# Fitting a minibinder to ketoreductase RED1

This site on the bacterial ketoreductase RED1 poses a mixed chemical problem. Its largely helical surface places greasy leucines and phenylalanines beside glycines and positively charged side chains, and a binder must pay for any water it displaces from them. The binder here is a 92-residue helical miniprotein.

Target sequence: MDEAVAFYAALGKKPRVLRKEIPGFVANRLQAALFRECVYLVSEGVVTLDELDDIVTNSIGLRWATGGPFLSFHLGGGPGGLPAFIKHLGPGLEKRWESQSEEMVHLDDEFVRLVTDQVENSFGAVPYEALETERDQKEIAIVRSLAALAASKGTGEKSNE

Starting binder sequence: GNAAIIKELRNQEFNFYLDLLIMYYNSDDDEEDLSDEEKKEMDEALEEDLTWLFDIFHKYVTMQQIKDFLGTFDNLKPKIIEIILRTFKKFQ

A model of the two together, with the target as the first chain:
């Protein structure tokens, strides 16, 4: 525990210790919830899996790398912040959740055949090691860029000492 | 440049917020049970929510972008479209 906390602090990240233990880690639970919606959209033919990945990395994947959902909605709430966001948009969001809860998703043979074809026509045509290298390089670039930005703010703020 | 990047990211947030308002106000649920006064109150509530939304986002979006986004909905009521466009015009 202490080594992991020190490691994340050295990267300029805030370590997160859960306030209580629940079944499934927070990140794993969020990933499962998001992936369920991804499967729904692909199985319904709204987008291909490659189009979905592109939408995610150019939208919430990008935005939530710099501020999580709560900060994002707080900023989007204007001067009234997150409470204003909830006041104005909460009813619509709850209707959206109700609709999503009614949508059934299955990783059945039909879905597997569909995505097998889509993978072959997209990132499956690229050698696995090339994809792995590119992913690792992008993740490192993002982490380093955010760390450098945090360091420059700290240096500038201490110039008056 | 950097301004275009910021406008794109803010436009994505705007589209999500507008979609949530449409999700709530474009519902057919219980519409036949509403009195004329209750329908008027719903229209006024929508206008209030849109005023809040546009006050935050009007500098990041254009009338044409709003029209294009509204065009992606299959069953958007003409009255809802009218209120959205009329309300945004006040910020132009």
């Amino acid at each position: 525990m202490d080594e992991a906390v020190a490691f994340y602090a050295a990267l300029g990240k805030k370590p997160r210790v859960l306030r209580k233990e629940i079944p499934g880690f927070v990140a794993n639970r969020l990933q499962a919830a998001l992936f369920r919606e991804c499967v729904y959209l692909v199985s319904e033919g709204v987008v291909t899996l490659d189009e979905l990945d592109d939408i995610v990395t150019n939208s919430i994947g990008l935005r939530w790398a710099t501020g999580g959902p709560f900060l994002s909605f707080h900023l989007g709430g204007g001067p009234g912040g997150l409470p204003a966001f909830i006041k104005h948009l909460g009813p619509g969001l709850e209707k959206r959740w109700e609709s999503q809860s009614e949508e059934m998703v299955h990783l059945d043979d039909e879905f597997v055949r569909l995505v097998t074809d889509q993978v072959e026509n997209s990132f499956g045509a690229v050698p696995y090691e090339a994809l792995e290298t590119e992913r690792d390089q992008k993740e490192i670039a993002i982490v380093r860029s955010l760390a450098a930005l945090a360091a420059s703010k700290g240096t500038g703020e201490k110039s008056n000492e | 440049g950097n301004a275009a990047i910021i406008k794109e990211l803010r436009n994505q947030e705007f589209n999500f917020y507008l979609d949530l308002l449409i999700m709530y106000y474009n519902s057919d649920d219980d519409e036949e049970d509403l009195s004329d006064e209750e329908k008027k109150e719903m229209d006024e509530a929508l206008e209030e929510d849109l005023t809040w939304l546009f006050d935050i986002f009007h500098k990041y979006v254009t009338m044409q972008q709003i029209k294009d986004f509204l065009g992606t909905f299959d069953n958007l009521k003409p009255k809802i479209i009218e209120i959205i466009l009329r309300t945004f015009k006040k910020f132009q």

However plausible they seem, all structures and binding effects here are computed predictions, not measurements. Each candidate is made from the template, the best design so far, and compared with it.

## 1. p.Ile56Asn

Binder Ile56, in helix 2, rests against target Gly77 and Gly78. Would p.Ile56Asn make predicted binding worse or better?

Result: Neither, so the template stays. Asn56 only grazes target Gly76 through Pro79, which suggests that close packing here contributes little.

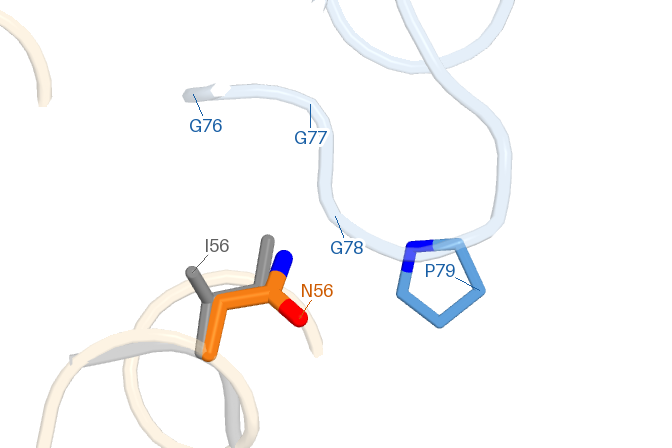
The p.Ile56Asn site, with the old side chain gray, the new one orange, and target Gly76, Gly77, Gly78 and Pro79 blue. These views use one predicted model apiece and draw its polar contacts as dashes; the text goes by what most predictions agree on, which may be fewer bonds.

## 2. p.Glu13Lys

Binder Glu13, in helix 1, lies against target Arg63 and forms a salt bridge with it. Is the p.Glu13Lys candidate predicted to bind more tightly than the template?

Result: No, modelled binding is essentially unchanged, and Glu13 stays. Lys13 hydrogen bonds to target Ser72, including its backbone, and binder Tyr17 gains a hydrogen bond to the backbone of target Gly76. These may offset the lost bridge.

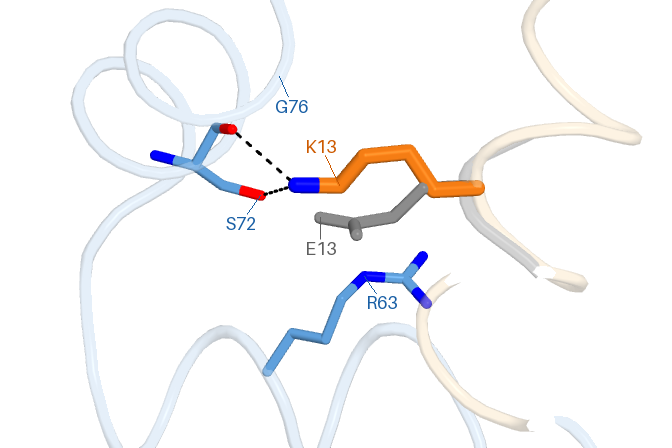
Mutation p.Glu13Lys with target Arg63, Ser72 and Gly76.

## 3. p.Glu13Tyr and p.Asp29Val

Binder Glu13 pairs with target Arg63, while Asp29, in a binder loop, pairs with target Lys95. Are p.Glu13Tyr and p.Asp29Val together expected to harm binding?

Result: No, they are predicted to be neutral, and neither is kept. Tyr13 meets target Arg63, Ser72 and Phe73 and hydrogen bonds to Ser72, while Val29 has no lasting contact. Binder Tyr17 again bonds to the target Gly76 backbone. Either the lost salt bridges matter little or the new contacts compensate.

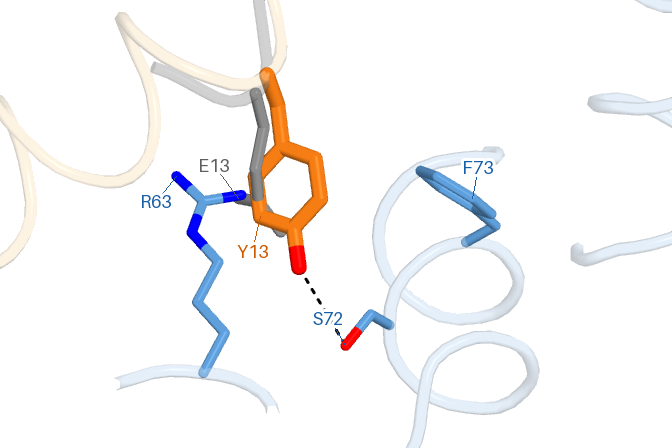
Mutation p.Glu13Tyr with target Arg63, Ser72 and Phe73.

## 4. p.Tyr17Phe

Binder Tyr17, in helix 1, sits against target Phe73, Gly76, Phe85 and Leu89. What does p.Tyr17Phe do to predicted affinity?

Result: It raises it, and this candidate becomes the template. Phe17 touches the same residues, so the contacts do not explain the gain. Shedding a hydroxyl can ease burial among nonpolar groups, but any such benefit may depend on the rest of the design.

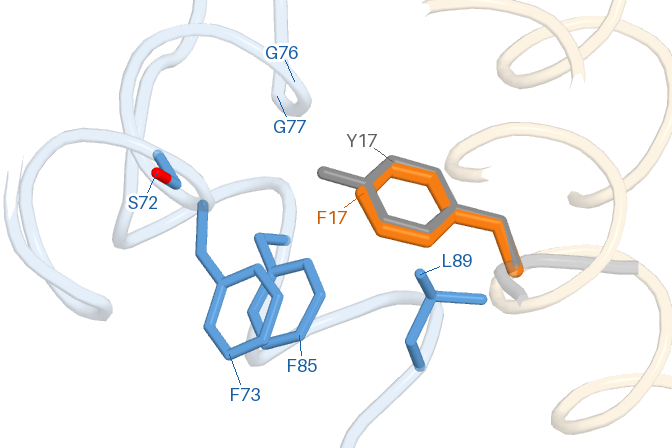
Mutation p.Tyr17Phe among target Phe73, Gly76, Phe85 and Leu89.

## 5. p.Phe57Tyr

Binder Phe57, in helix 2, just brushes target Gly76. What does p.Phe57Tyr do to the computed strength of the complex?

Result: Nothing notable, and the template stands. Tyr57 makes the same glancing contact, so its hydroxyl apparently adds little. Elsewhere, binder Glu13 loses its salt bridge to target Arg63.

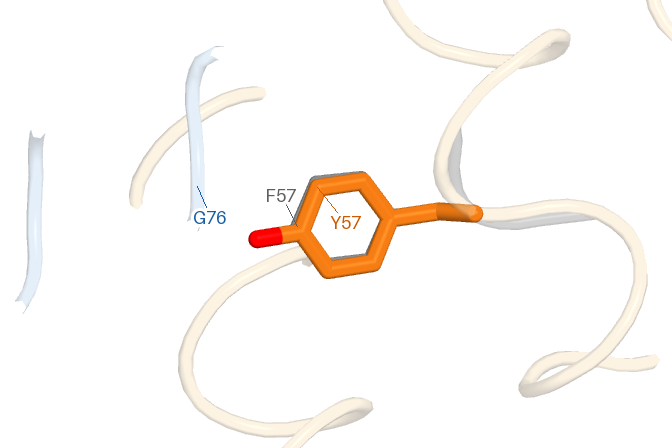
Mutation p.Phe57Tyr beside target Gly76.

## 6. p.Phe16Glu

Binder Phe16, in helix 1, leans on target Phe73. With p.Phe16Glu, would the binder be expected to hold the target more firmly?

Result: Yes, more firmly in the prediction, and the mutation joins the template. Glu16 exchanges the aromatic contact for a salt bridge with target Arg63. Binder Gln12 loses its contact with target Ser59 and its hydrogen bonds to Arg63 and the Asn58 backbone. The new charge pair seems to outweigh these losses.

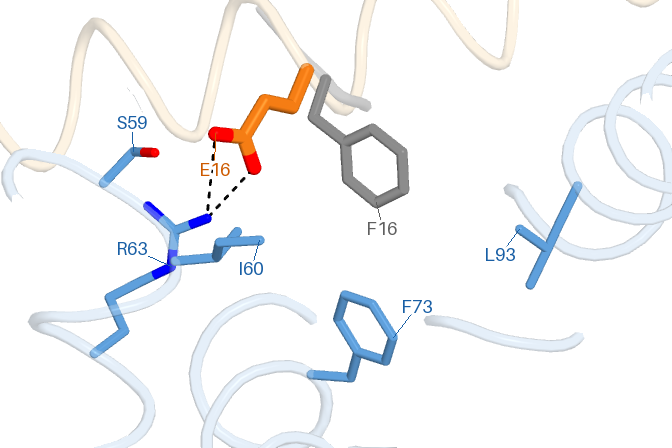
Mutation p.Phe16Glu with target Ser59, Ile60, Arg63, Phe73 and Leu93.

## 7. p.Met23Glu and p.Phe57Tyr

Binder Met23, in helix 1, lies along target Lys95 and Arg96, and binder Phe57 skims target Gly76. Would p.Met23Glu with p.Phe57Tyr make predicted binding worse or better?

Result: Better, and both enter the template. Glu23 keeps the methionine's contacts and adds a salt bridge to target Arg96, while Tyr57 still hardly reaches Gly76. The bridge is a plausible cause, since p.Phe57Tyr alone was neutral on an earlier template. However, p.Met23Glu is not tested by itself, so the credit stays with the pair.

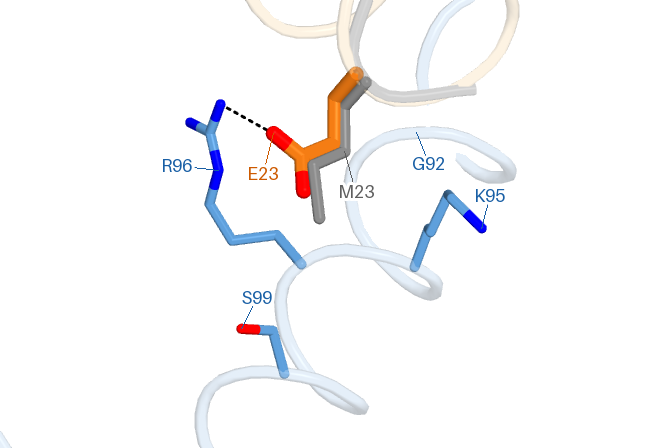
Mutation p.Met23Glu with target Gly92, Lys95, Arg96 and Ser99.

## 8. p.Leu34Met and p.Ile66Val

Binder Leu34, in a loop, and Ile66, in helix 3, make no sustained contact with the target. Is the candidate carrying p.Leu34Met and p.Ile66Val predicted to bind more tightly?

Result: No, computed binding is about the same, and both are dropped. The new side chains also stay off the interface, which probably explains their lack of effect.

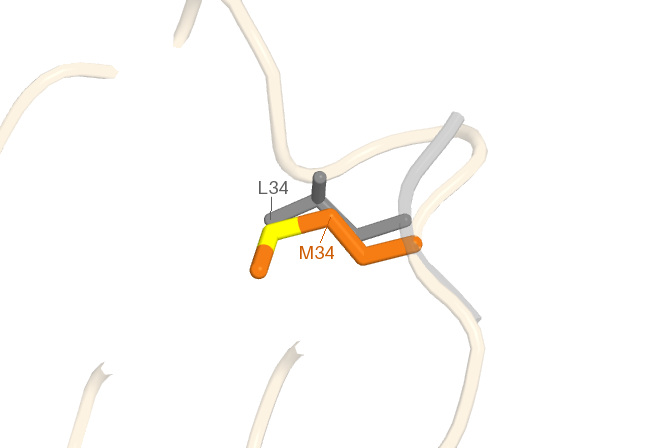
Mutation p.Leu34Met, with no target residue near enough to draw.

## 9. p.Glu82Asp

Binder Glu82, in helix 4, has no regular partner on the target. Is p.Glu82Asp expected to harm binding?

Result: No, it is predicted to be neutral, and the template is unchanged. Asp82 keeps the charge and likewise finds no partner, so the target presumably encounters much the same surface.

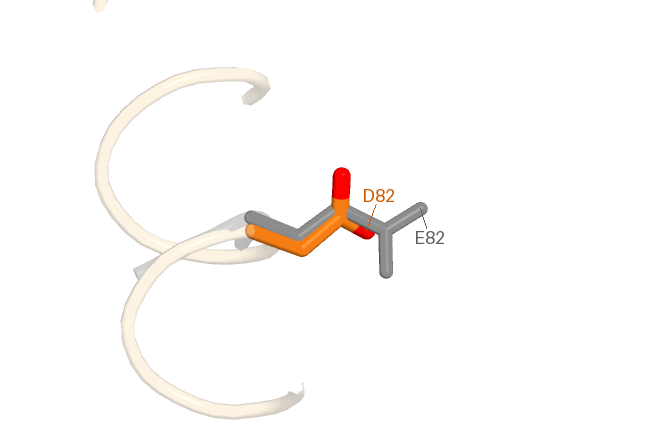
Mutation p.Glu82Asp, too far from the target for any of its residues to appear.

## 10. p.Asp19Gln and p.Trp52Glu

Binder Asp19, in helix 1, forms a salt bridge with target Arg96. Binder Trp52, in helix 2, covers target Gly77, Ala84, Phe85, His88 and Leu89. What do p.Asp19Gln and p.Trp52Glu do to predicted affinity?

Result: They lower it sharply and are discarded. Gln19 only grazes Arg96, and Glu52 retains just His88. Binder Phe17 loses target Gly76, and binder Glu23 no longer lies snugly along Lys95 and Arg96. A restored bridge from binder Glu13 to target Arg63 and a contact from binder Tyr24 to target Gly92 do not compensate. Replacing a broad ring with a charge on a largely nonpolar patch is probably costly, but the two mutations' effects cannot be separated.

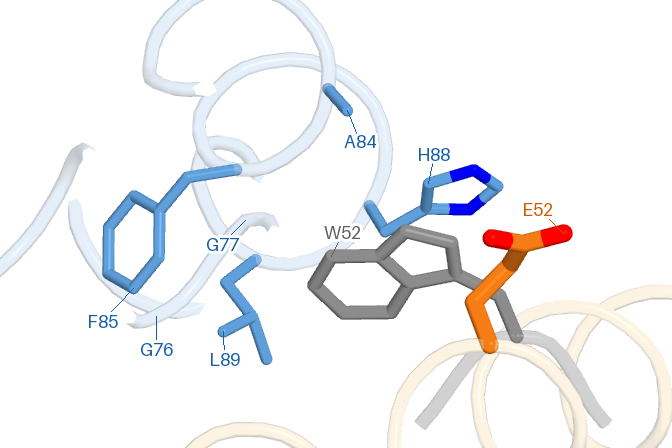
Mutation p.Trp52Glu with target Gly77, Ala84, Phe85, His88 and Leu89.

## 11. p.Phe17Trp

Binder Phe17 nestles among target Phe73, Gly76, Phe85 and Leu89. What does p.Phe17Trp do to the modelled strength of the complex?

Result: Nothing notable, so Phe17 remains. Trp17 loses Gly76 but keeps the other partners, suggesting that the patch accommodates a larger ring without rewarding it.

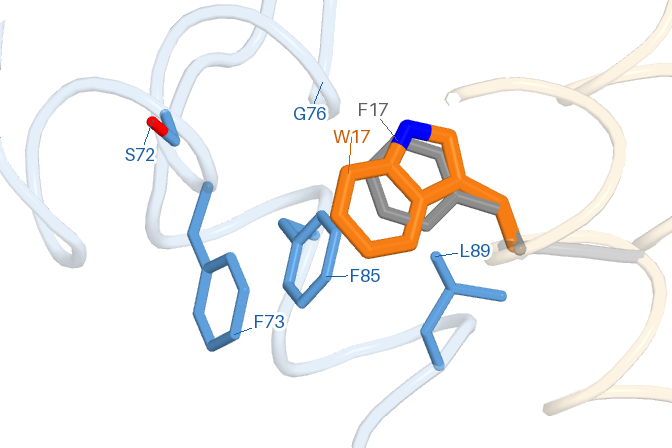
Mutation p.Phe17Trp among target Phe73, Gly76, Phe85 and Leu89.

## 12. p.Leu20Glu

Binder Leu20, in helix 1, presses against target Leu89 and Leu93. With p.Leu20Glu, would the binder be expected to hold on more firmly?

Result: No, the predicted hold is far weaker, and Leu20 stays. Glu20 still touches both leucines, hydrogen bonds to the Leu93 backbone and forms a salt bridge with target Arg96. Binder Tyr24 gains contact with target Gly92 and Lys95, but binder Glu23 loses its contacts with Lys95 and Arg96, including its own bridge. The likely cost is stripping water from a carboxylate beside leucines, while merely taking Arg96 from another partner.

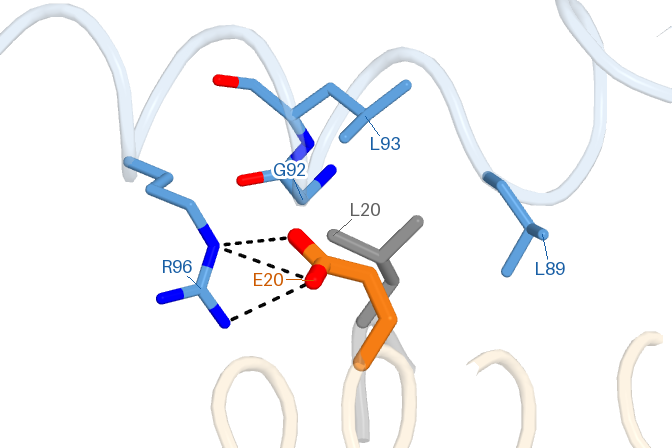
Mutation p.Leu20Glu with target Leu89, Gly92, Leu93 and Arg96.

## 13. p.Leu21Tyr

Binder Leu21, in helix 1, touches target Leu89. Would p.Leu21Tyr make predicted binding worse or better?

Result: Much worse, so the template stands. Tyr21 reaches target His88 as well as Leu89. Binder Glu13 regains its bridge to target Arg63, and binder Leu20 and Tyr24 gain target Arg96 and Gly92 respectively, while binder Glu23 loses target Lys95. These contacts do not explain so large a drop; perhaps the bulkier, more polar ring fits poorly.

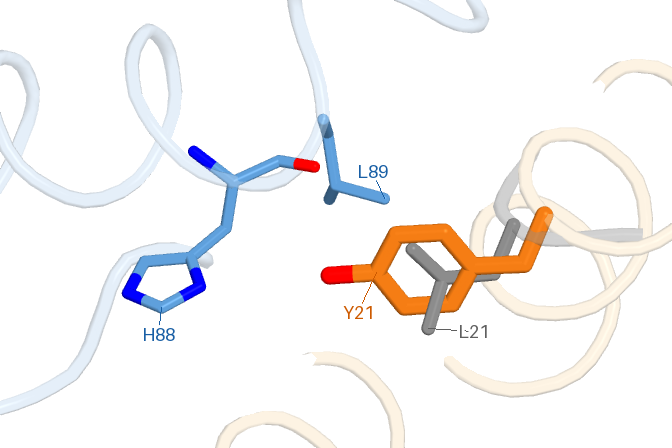
Mutation p.Leu21Tyr beside target His88 and Leu89.

## 14. p.Phe17Gln

The ring of binder Phe17 contacts target Phe73, Gly76, Phe85 and Leu89. Is the p.Phe17Gln candidate predicted to bind more tightly than the template?

Result: No, modelled binding is essentially unchanged, and Phe17 is retained. Gln17 gives up Phe73 but keeps the rest. An uncharged polar side chain can apparently fill enough of this space, so a ring seems unnecessary.

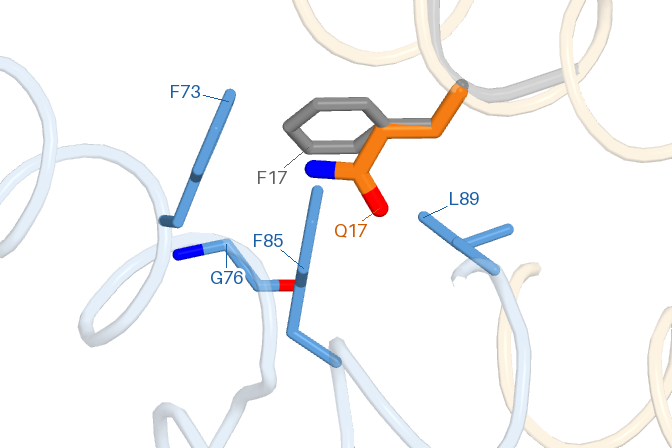
Mutation p.Phe17Gln among target Phe73, Gly76, Phe85 and Leu89.

## 15. p.Glu16Phe

Binder Glu16 forms a salt bridge with target Arg63. Is p.Glu16Phe, a return to the starting residue, expected to harm binding?

Result: Yes, it is predicted to be harmful, and Glu16 stays. Phe16 recovers target Phe73, and binder Gln12 recovers its contacts with target Asn58, Ser59 and Arg63. This mirrors candidate 6 and supports the inference that the charge pair is worth more than those contacts.

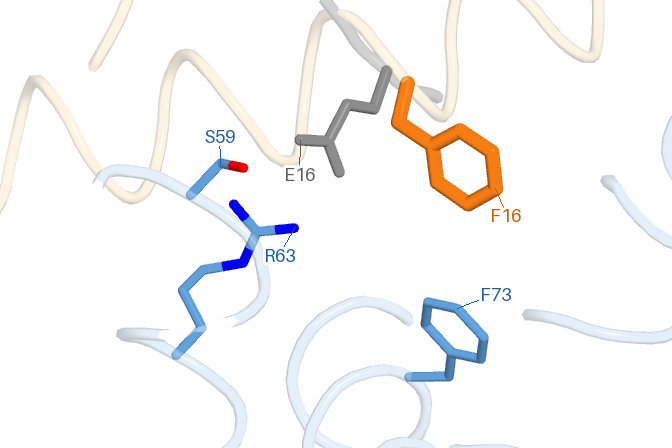
Mutation p.Glu16Phe with target Ser59, Arg63 and Phe73.

## 16. p.Phe17Tyr

Binder Phe17 meets target Phe73, Gly76, Phe85 and Leu89. What does p.Phe17Tyr, another return to a starting residue, do to predicted affinity?

Result: Nothing meaningful, and the template keeps Phe17. Tyr17 has the same partners. The advantage of phenylalanine in candidate 4 does not recur, so it may depend on the surrounding sequence or reflect variation between predictions.

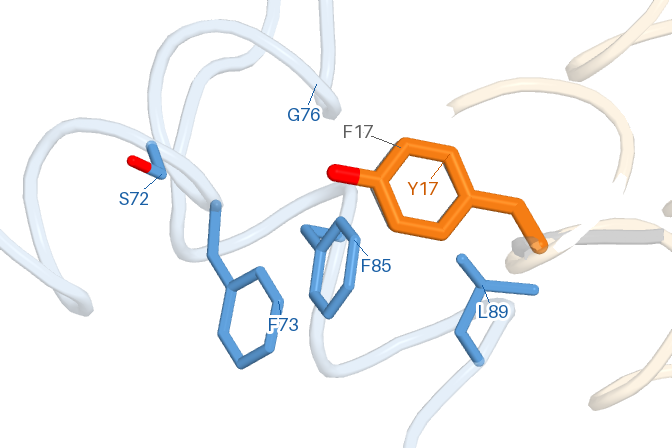
Mutation p.Phe17Tyr among target Phe73, Gly76, Phe85 and Leu89.

## 17. p.Asp43Ser and p.Glu82Asp

Neither binder Asp43, in helix 2, nor Glu82, in helix 4, consistently touches the target. What do p.Asp43Ser and p.Glu82Asp do to the computed strength of the complex?

Result: Nothing notable, and neither is carried forward. Ser43 and Asp82 also remain outside the interface, the likely reason they make no difference.

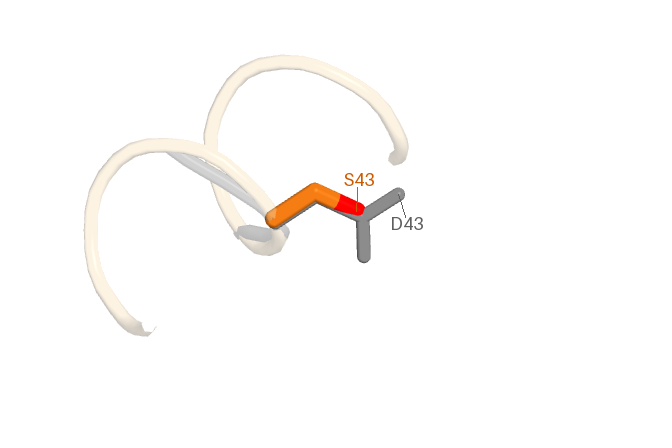
Mutation p.Asp43Ser, with no target residue close enough to show.

## The best design and what this target wants

The best design is candidate 7, which carries p.Phe16Glu, p.Tyr17Phe, p.Met23Glu and p.Phe57Tyr. It is predicted to bind far better than the starting design, and its interface is modelled with confidence.

Final binder sequence: GNAAIIKELRNQEFNEFLDLLIEYYNSDDDEEDLSDEEKKEMDEALEEDLTWLFDIYHKYVTMQQIKDFLGTFDNLKPKIIEIILRTFKKFQ

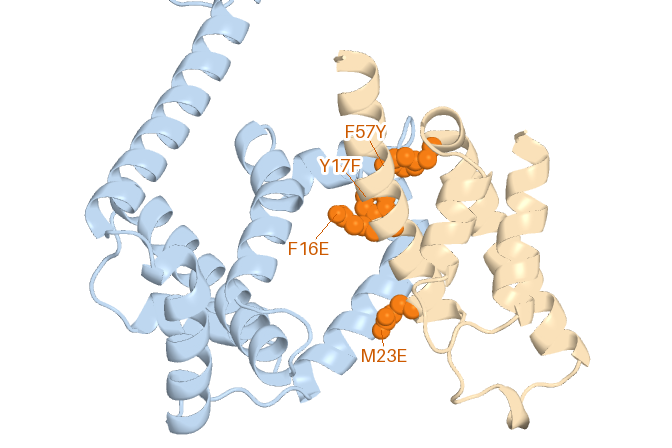
The whole final complex, with the target pale blue, the binder pale orange and the side chains that differ from the start as orange spheres.

The predictions favor a nonpolar center built from binder helices 1 and 2. Binder Leu20 and Leu21 meet target Leu89, with Leu20 also reaching Leu93. Binder Trp52 spans the patch around target Phe85 and His88, and binder Asp49, which is untested, hydrogen bonds to that histidine. Binder position 17 is tolerant: phenylalanine serves, but tryptophan, tyrosine and glutamine do about as well in the final template.

Around that center, the predictions favor acids that reach the target's arginines. The best supported is binder Glu16 facing target Arg63, whose benefit appears in both directions of mutation. Binder Asp19 and Glu23 pair with target Arg96, although their individual contributions, like that of Trp52, are not isolated. An acid at binder position 13 seems optional, and the changes tried at the fringe or away from the interface bring no predicted gain by themselves.

The predictions argue against glutamate at binder position 20, tyrosine at 21, phenylalanine at 16, and giving up Trp52 and Asp19 together. They favor keeping leucines against the target's leucines, even when a replacement offers new contacts.